# Substitutions in a minibinder against alkyl hydroperoxide reductase

The target was alkyl hydroperoxide reductase from Ktedonobacter sp.

Target sequence: MRSDIVPGAKFPDYELTDHTKTRRRLSELQGINPMILLLSRGHFCPKDHQQHLELAAFYSKIAVAYTRIVTISTDNILEANEFRDAVGAQWPFLSDSGRKVQQDLDIQEYTDPHHNPMIPHTLVLEPNLVIYKIYNGYWFWGRPSTLVRTPVNKGE

Starting binder: GEDEYEELYELAEEEAIEIFAELLAEFDEMIDDLRDNFYYFEEYDDDDDYYLLEYFEFMRQNLEMMADILEILLRLLRRRLRRRRQ

Folding the sequences together gives this model.
């Protein structure tokens, strides 16, 4: 990712078309609220499906009125809409099918030339798109709902 | 009237602050518990434990993200409430 995308900096105010073919600007979607911004591999990735399923379930419990969520991927509009519907998300899915955001942020996954997706990231943004924290590149397993399995404590 | 709506908003914000503060404390405890368990698993460099380490790291990151949101929300709501009372 670009070296200037760090905590305390302002995240670029991208404008993209969402899953309903509506133009959306990140600052307008955020308003006065914090934002969870997901830069996703897209609809083809089972791990990103599980991440979004868990976030959708968790978000409904926490404070939907006070937190904005946005997903950006290299999916086209139809794929983005299908992905959103499949995971039960109630937030905008933005299409970077032209890969302008991917290239501007320097987050191309070179090891997957077939899909040419974004390297996945999750950003927590304060109002005015100020970066609070960045969670890098790790595949989110569907783990919050799997907490029914108690971890083994090997030190006892 | 508008005075009634303003009173309802202030009460809702006070209730939200209390709820979010309690949730943040719970998430901080869960994060601390997972950090202690994560440290324990790092002492055992076993291939079978590798999936457990990824599982705990994923859980920890999700909880940390939720705590980040709650910290931001608490700061914003408390500031807004202070301005209304001045």
């Amino acid at each position: 990712m670009r070296s200037d995308i760090v905590p305390g900096a302002k995240f670029p105010d991208y404008e993209l078309t969402d899953h309903t073919k509506t133009r959306r600007r990140l600052s307008e979607l955020q308003g006065i609220n914090p934002m969870i911004l997901l830069l996703s591999r897209g609809h083809f990735c089972p791990k990103d499906h599980q991440q979004h399923l868990e976030l959708a379930a968790f978000y409904s419990k926490i404070a939907v009125a006070y937190t904005r969520i946005v997903t950006i991927s290299t999916d086209n509009i139809l794929e983005a809409n299908e992905f959103r519907d499949a995971v039960g998300a109630q937030w905008p899915f933005l299409s970077d099918s032209g890969r302008k955001v991917q290239q501007d942020l320097d987050i191309q996954e070179y090891t997957d030339p077939h899909h040419n997706p974004m390297i996945p990231h999750t950003l927590v943004l304060e109002p005015n798109l100020v970066i609070y924290k960045i969670y890098n590149g790790y595949w989110f397993w569907g783990r919050p709902s799997t907490l029914v399995r108690t971890p083994v404590n090997k030190g006892e | 009237g508008e005075d009634e709506y303003e009173e309802l908003y202030e009460l809702a914000e006070e209730e939200a602050i209390e709820i979010f503060a309690e949730l943040l404390a719970e998430f901080d405890e869960m994060i601390d518990d997972l950090r202690d368990n994560f440290y324990y698993f790092e002492e055992y460099d076993d291939d079978d434990d590798y999936y457990l380490l990824e599982y705990f790291e994923f859980m920890r990151q999700n909880l940390e993200m939720m705590a980040d949101i709650l910290e931001i929300l608490l700061r914003l709501l408390r500031r807004r409430l202070r301005r209304r009372r001045q």

All structures and effects on binding described here were predicted by computation, not measured.

## Step 1: M65V

Binder M65, on helix 2, lay against the target's I36 and Y135 and formed a backbone hydrogen bond with Y135. Replacing it with valine was computed to be favorable, and M65V entered the baseline. The binder shifted and lost the hydrogen bond, but V65 kept both neighbors and added target T122. A compact, branched side chain probably fitted these strands better than a long, flexible one.

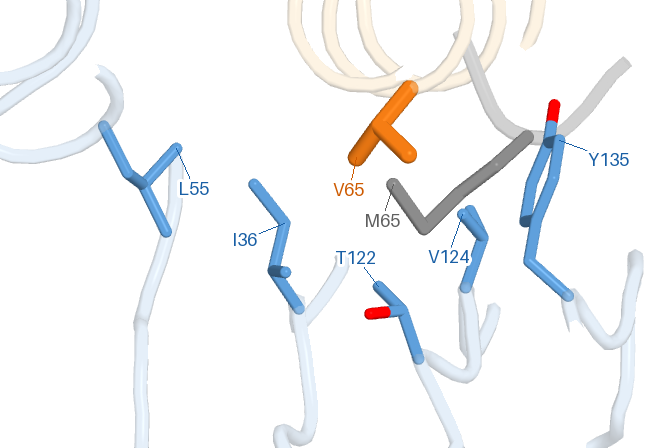
M65V near target I36, T122 and Y135, with the old side chain in gray, the new one in orange and target residues in blue. Only one of the repeated predictions is pictured each time, with dashes for its possible hydrogen bonds; the text goes by what most predictions agree on, which may be fewer bonds.

## Step 2: I19M/F58I/Q61H/N62L

Binder I19, on helix 1, had no stable partner. On helix 2, F58 touched target K47 and Q51, Q61 touched target Y135, and N62 met target F58 and hydrogen-bonded to the backbone of target Q51.

Together, the substitutions were computed to be favorable and were kept. In the shifted pose, M19 remained unengaged, I58 met target Q50, E54 and F140, and H61 hydrogen-bonded to target T122 while still touching Y135. L62 settled against target E54, L55 and F58. Covering this partly nonpolar helix face may have outweighed the loss of contacts from binder F27 and L63, though no single substitution could be credited.

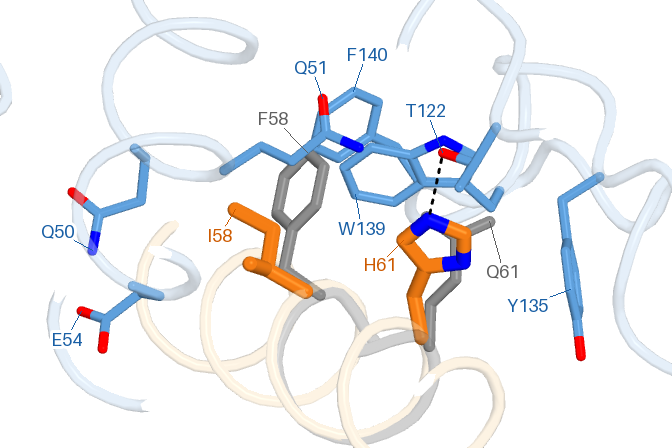
Q61H and F58I with target Q50, E54, T122, Y135 and F140.

## Step 3: A16L/M59Q

Binder A16, on helix 1, made no lasting contact, while M59 rested on target E54 and F58. The pair was computed to be favorable and joined the baseline. L16 reached target Y66, Q59 hydrogen-bonded to target E54, and a shift returned binder L63 to target F58. Either the added nonpolar contact or the polar partner for the glutamate could have helped.

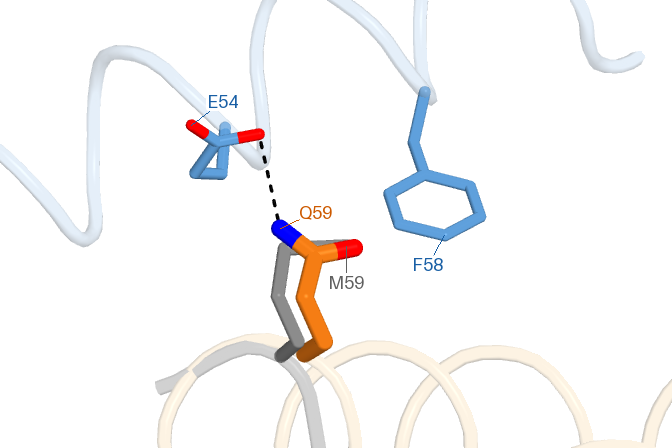
M59Q beside target E54 and F58.

## Step 4: D68Q

Binder D68 sat against the target's V124, Y132 and K133, with a salt bridge to K133 and a hydrogen bond to Y135. Glutamine here was computed to be strongly unfavorable and was dropped. Q68 kept the packing but neither polar interaction, and as the binder moved, its H61 lost a hydrogen bond to target Q51. The missing negative charge was a likely cause, although the extra length might also have mattered.

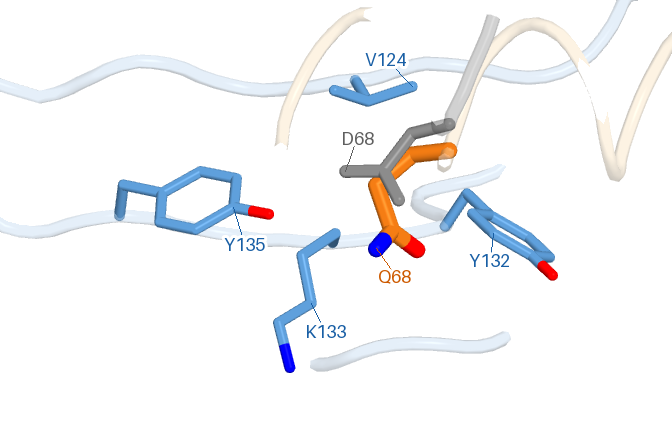
D68Q among target V124, Y132, K133 and Y135.

## Step 5: I72G

Binder I72 nestled among target P34, E126 and Y132. The change to glycine was computed to be highly unfavorable, so isoleucine stayed. No reliable binding arrangement emerged. Removing the side chain presumably emptied an important nonpolar contact, and glycine's flexibility may also have weakened the helix.

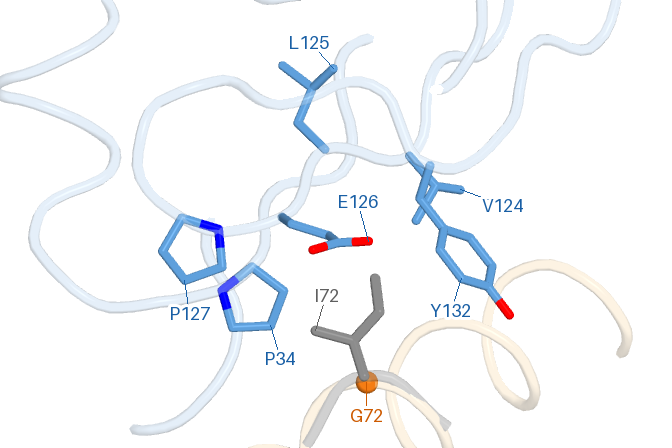
I72G laid onto the earlier pose, near target P34, E126 and Y132.

## Step 6: D68N

Asparagine, similar in size but uncharged, replaced the binder aspartate that paired with target K133 and hydrogen-bonded to Y135. This was computed to be strongly unfavorable and was discarded. N68 retained the hydrogen bond but lost K133, and binder L16 and F20 slipped off target Y66. Taken with D68Q, this pointed to the charge as the feature that mattered.

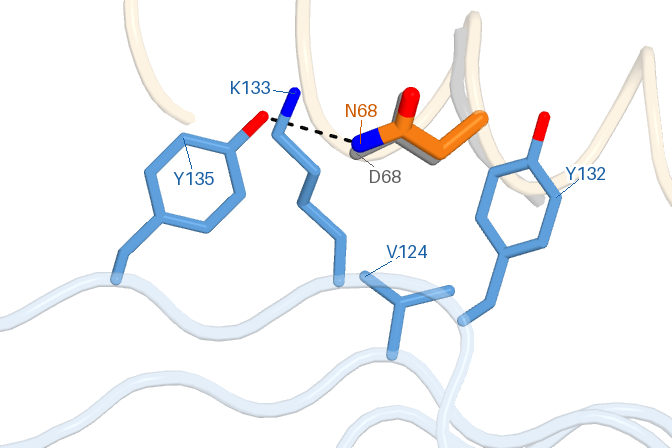
D68N with target V124, Y132, K133 and Y135.

## Step 7: E57R/E64D

Binder E57 only grazed target W141 and R143, and E64 leaned on target Y135. The combination was computed to be roughly neutral, leaving the baseline unchanged. R57 found target F140, and D64 stayed on Y135. Position 57 seemed peripheral enough to accept a charge reversal, and position 64 a shorter acid.

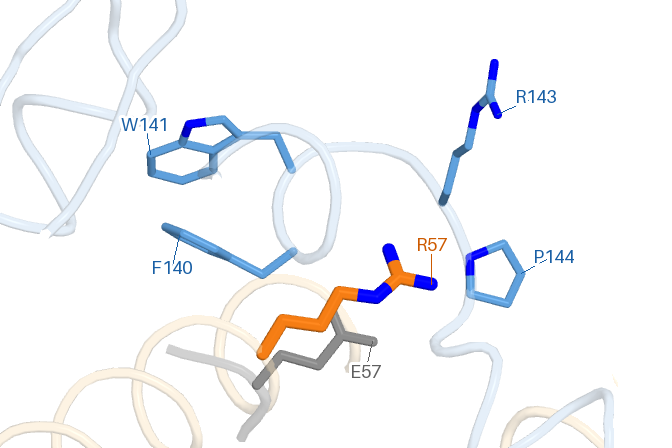
E57R near target F140, W141 and R143.

## Step 8: L76T

Binder L76 touched target P127, in a loop-adjacent stretch of strand. Threonine was computed to make little difference and was not adopted. The pose shifted and T76 had no consistent partner, suggesting that the leucine's contact had contributed little.

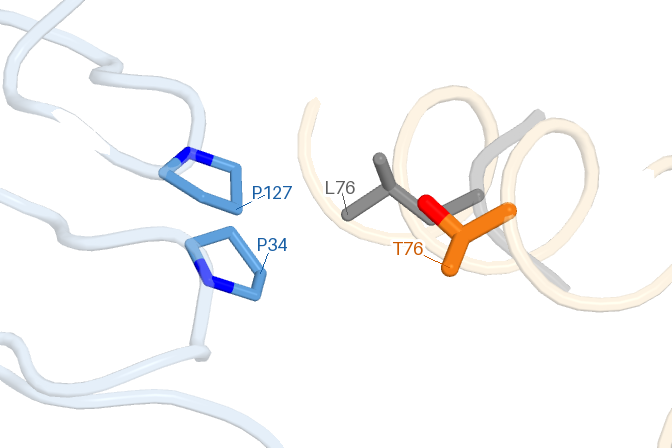
L76T near target P34 and P127.

## Step 9: H61E/D68F/E71M/L73M

Binder H61 hydrogen-bonded to target Q51 and T122 and touched Y135, while D68 held the salt bridge to target K133. Binder E71 hydrogen-bonded to target Y132, and L73 lay on target P34 and Y66.

This set was computed to be severely unfavorable and was rejected. The binder could not be placed with confidence. Given steps 4 and 6, losing the aspartate may have been enough, but the other substitutions could have added to the damage.

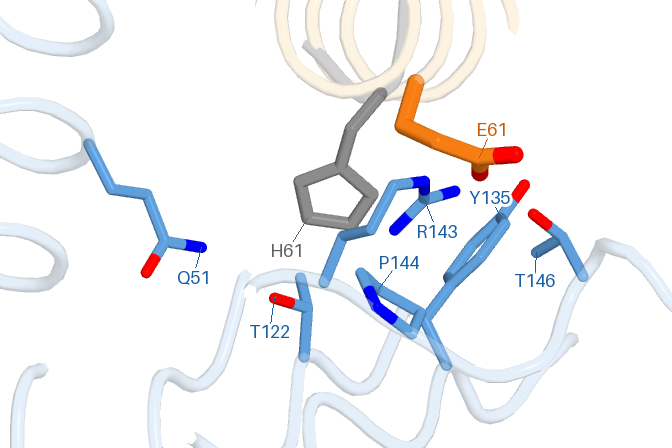
H61E laid onto the earlier pose, near target Q51, T122 and Y135.

## Step 10: H61R

Arginine alone replaced binder H61, the hydrogen-bonding partner of target Q51 and T122. The effect was computed to be about neutral, and histidine remained. R61 lost those bonds but lay against target Y135 and W141 in a shifted pose. Arginine's flat end group packs well on aromatic rings, which may have compensated.

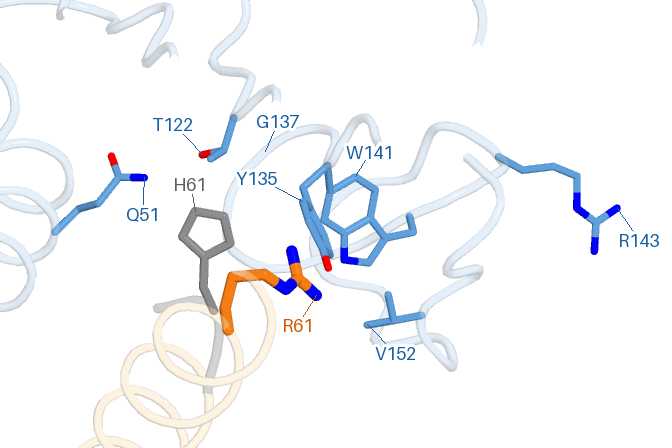
H61R with target Q51, T122, Y135 and W141.

## Step 11: F20W/L62I/E64D

Binder F20 touched target Y66, L62 covered target E54, L55 and F58, and E64 met target Y135. The three changes were computed to be unfavorable and were not retained. W20 left Y66, I62 lost L55, and D64 kept Y135. The shift also separated binder L16 from target Y66 and binder I69 from target P34. Since E64D had been tolerated in step 7, the reshaped nonpolar side chains were the likelier cause.

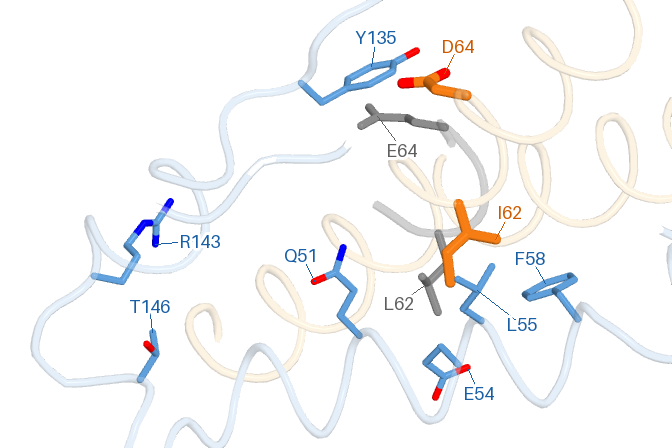
L62I and E64D near target E54, L55, F58 and Y135.

## Step 12: E64L

Binder E64, resting on target Y135, became leucine. The substitution was computed to be unfavorable, so the baseline stood. L64 still touched Y135, but the binder moved, taking its F20 and L73 off target Y66 and its I69 off target P34. The local contact did not explain this, though aspartate's earlier acceptance hinted at a preference for an acidic or polar group.

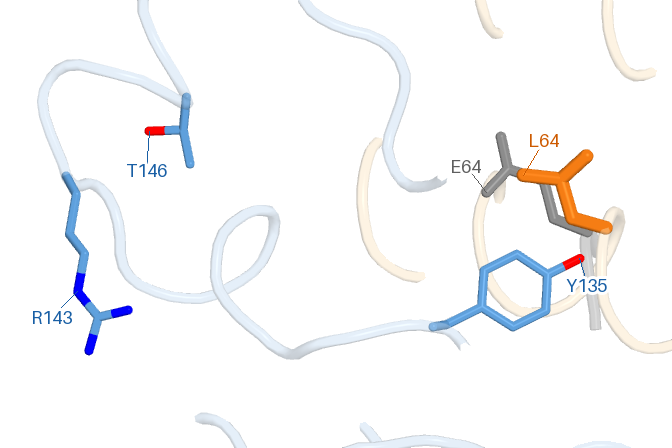
E64L near target Y135, R143 and T146.

## Step 13: V65A/I69M/R75K

Binder V65 contacted target I36, T122 and Y135, and I69 contacted target P34, I36, T67 and V124. Binder R75 formed a salt bridge with target E126.

In combination, these were computed to be unfavorable and were set aside. A65 kept only Y135, M69 traded V124 for target I62, and K75 merely brushed target Y132. The binder shifted, gaining some contacts elsewhere, but its I58 and Q59 left target E54. Poorer central packing and the lost salt bridge were both plausible causes.

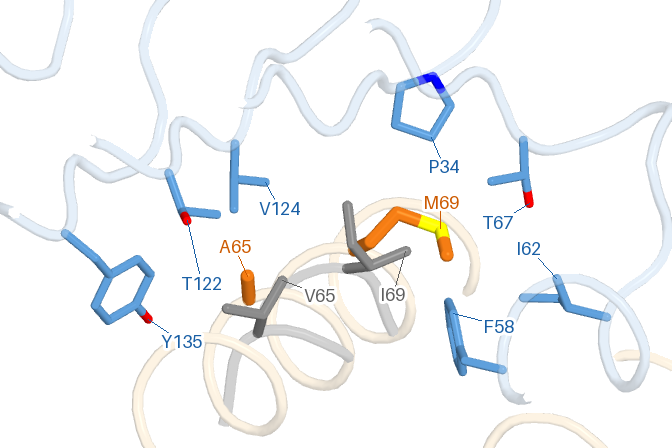
I69M and V65A among target P34, I62, T67, T122, V124 and Y135.

## Step 14: L16I

Binder L16, which reached from helix 1 to target Y66, was exchanged for its isomer. Isoleucine was computed to be unfavorable and was not kept. I16 lacked a stable contact, and the shifted binder also lost its H61 bond to target Q51 and its I69 contact with target P34. Leucine branches farther from the backbone, so it probably reached a ring that both isoleucine and the original alanine missed.

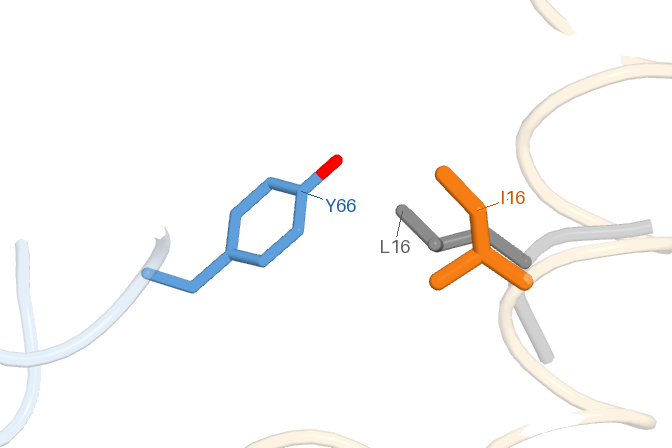
L16I beside target Y66.

## Step 15: I58L/R60L/L76M

Binder I58 touched target Q50 and E54, R60 sat near the similarly charged target R143, and L76 met target P127. These substitutions were computed to be favorable and became part of the baseline. L58 added target Q51, M76 added target P34, and L60 had no regular partner. Broader packing and relief of charge repulsion could each have contributed.

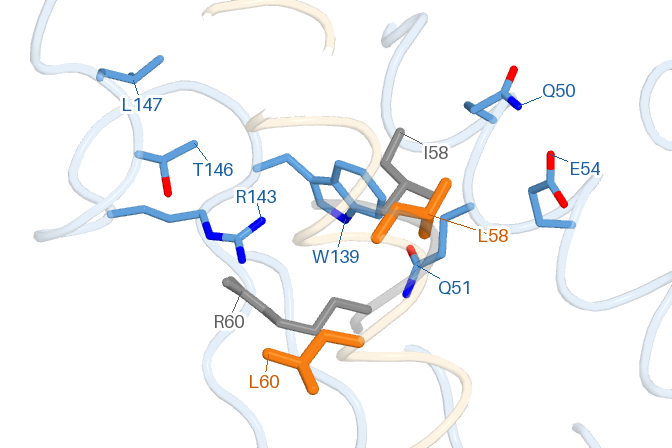
I58L and R60L near target Q50, Q51, E54 and R143.

## Step 16: Y50W/L58Y/E71K/R75E

Binder Y50 skimmed target K47, and L58 lay on target Q50, Q51 and E54. Binder E71 hydrogen-bonded to target Y132, while R75 paired with target E126.

The set was computed to be unfavorable, and the baseline was retained. W50 and K71 had no stable contacts, and E75 only grazed Y132. Y58 met target K47, Q50 and W139 and hydrogen-bonded to the K47 backbone. The shift created other contacts but pulled binder H61 off target T122 and Y135. The charge reversals or the bulky ring could have been responsible.

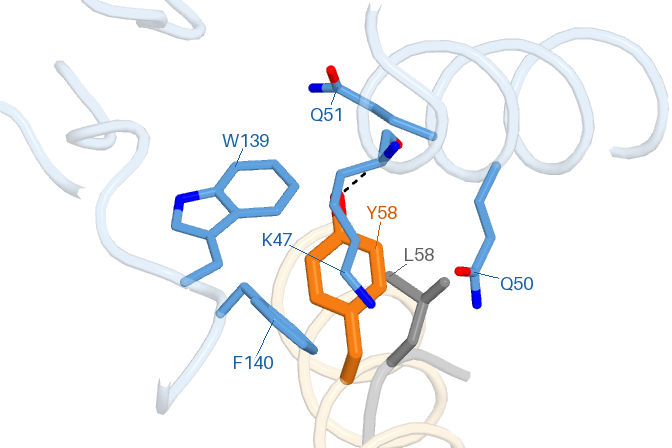
L58Y near target K47, Q50, Q51 and W139, with the old binder laid onto the new pose.

## The resulting design

The best design came from step 15 and carried A16L/I19M/F58L/M59Q/R60L/Q61H/N62L/M65V/L76M. It was computed to be far more favorable than the start, with a confidently predicted interface.

Final binder: GEDEYEELYELAEEELIEMFAELLAEFDEMIDDLRDNFYYFEEYDDDDDYYLLEYFELQLHLLEVMADILEILLRMLRRRLRRRRQ

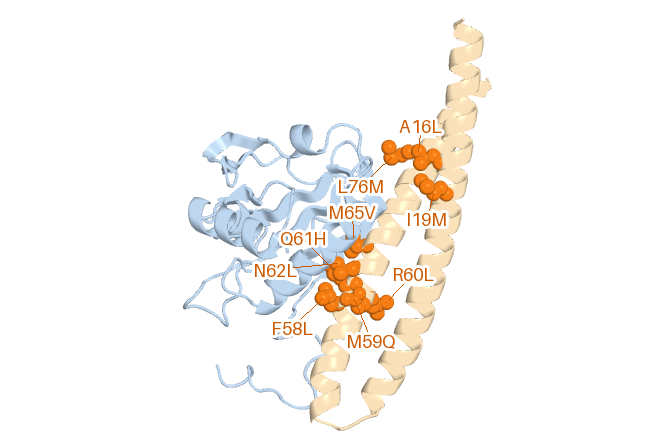
The whole final complex, with the target in pale blue, the binder in pale orange and side chains that differ from the start as orange spheres.

## What this target wants from a binder

The predictions favored a helix laid across the target's strands. The clearest preferences were for aspartate at binder position 68, facing target K133, and a substantial nonpolar side chain at 72, against target P34 and Y132. Valine at binder 65 suited target I36, T122 and Y135, and leucine at binder 16 suited target Y66.

Evidence from combined substitutions was less certain. It supported binder L58 and L62 against the target helix, I69 at the center, F20 on target Y66, and E71 and R75 facing target Y132 and E126. Binder position 61 accepted histidine or arginine, 64 accepted either acid, and 57 and 76 appeared tolerant.

The predictions argued against neutralizing binder D68, stripping the side chain from 72, or placing leucine at 64 or isoleucine at 16. More tentatively, they discouraged shrinking 65 to alanine, putting an aromatic ring at 58, reversing the charges at 71 and 75, and keeping a positive charge at 60 near target R143.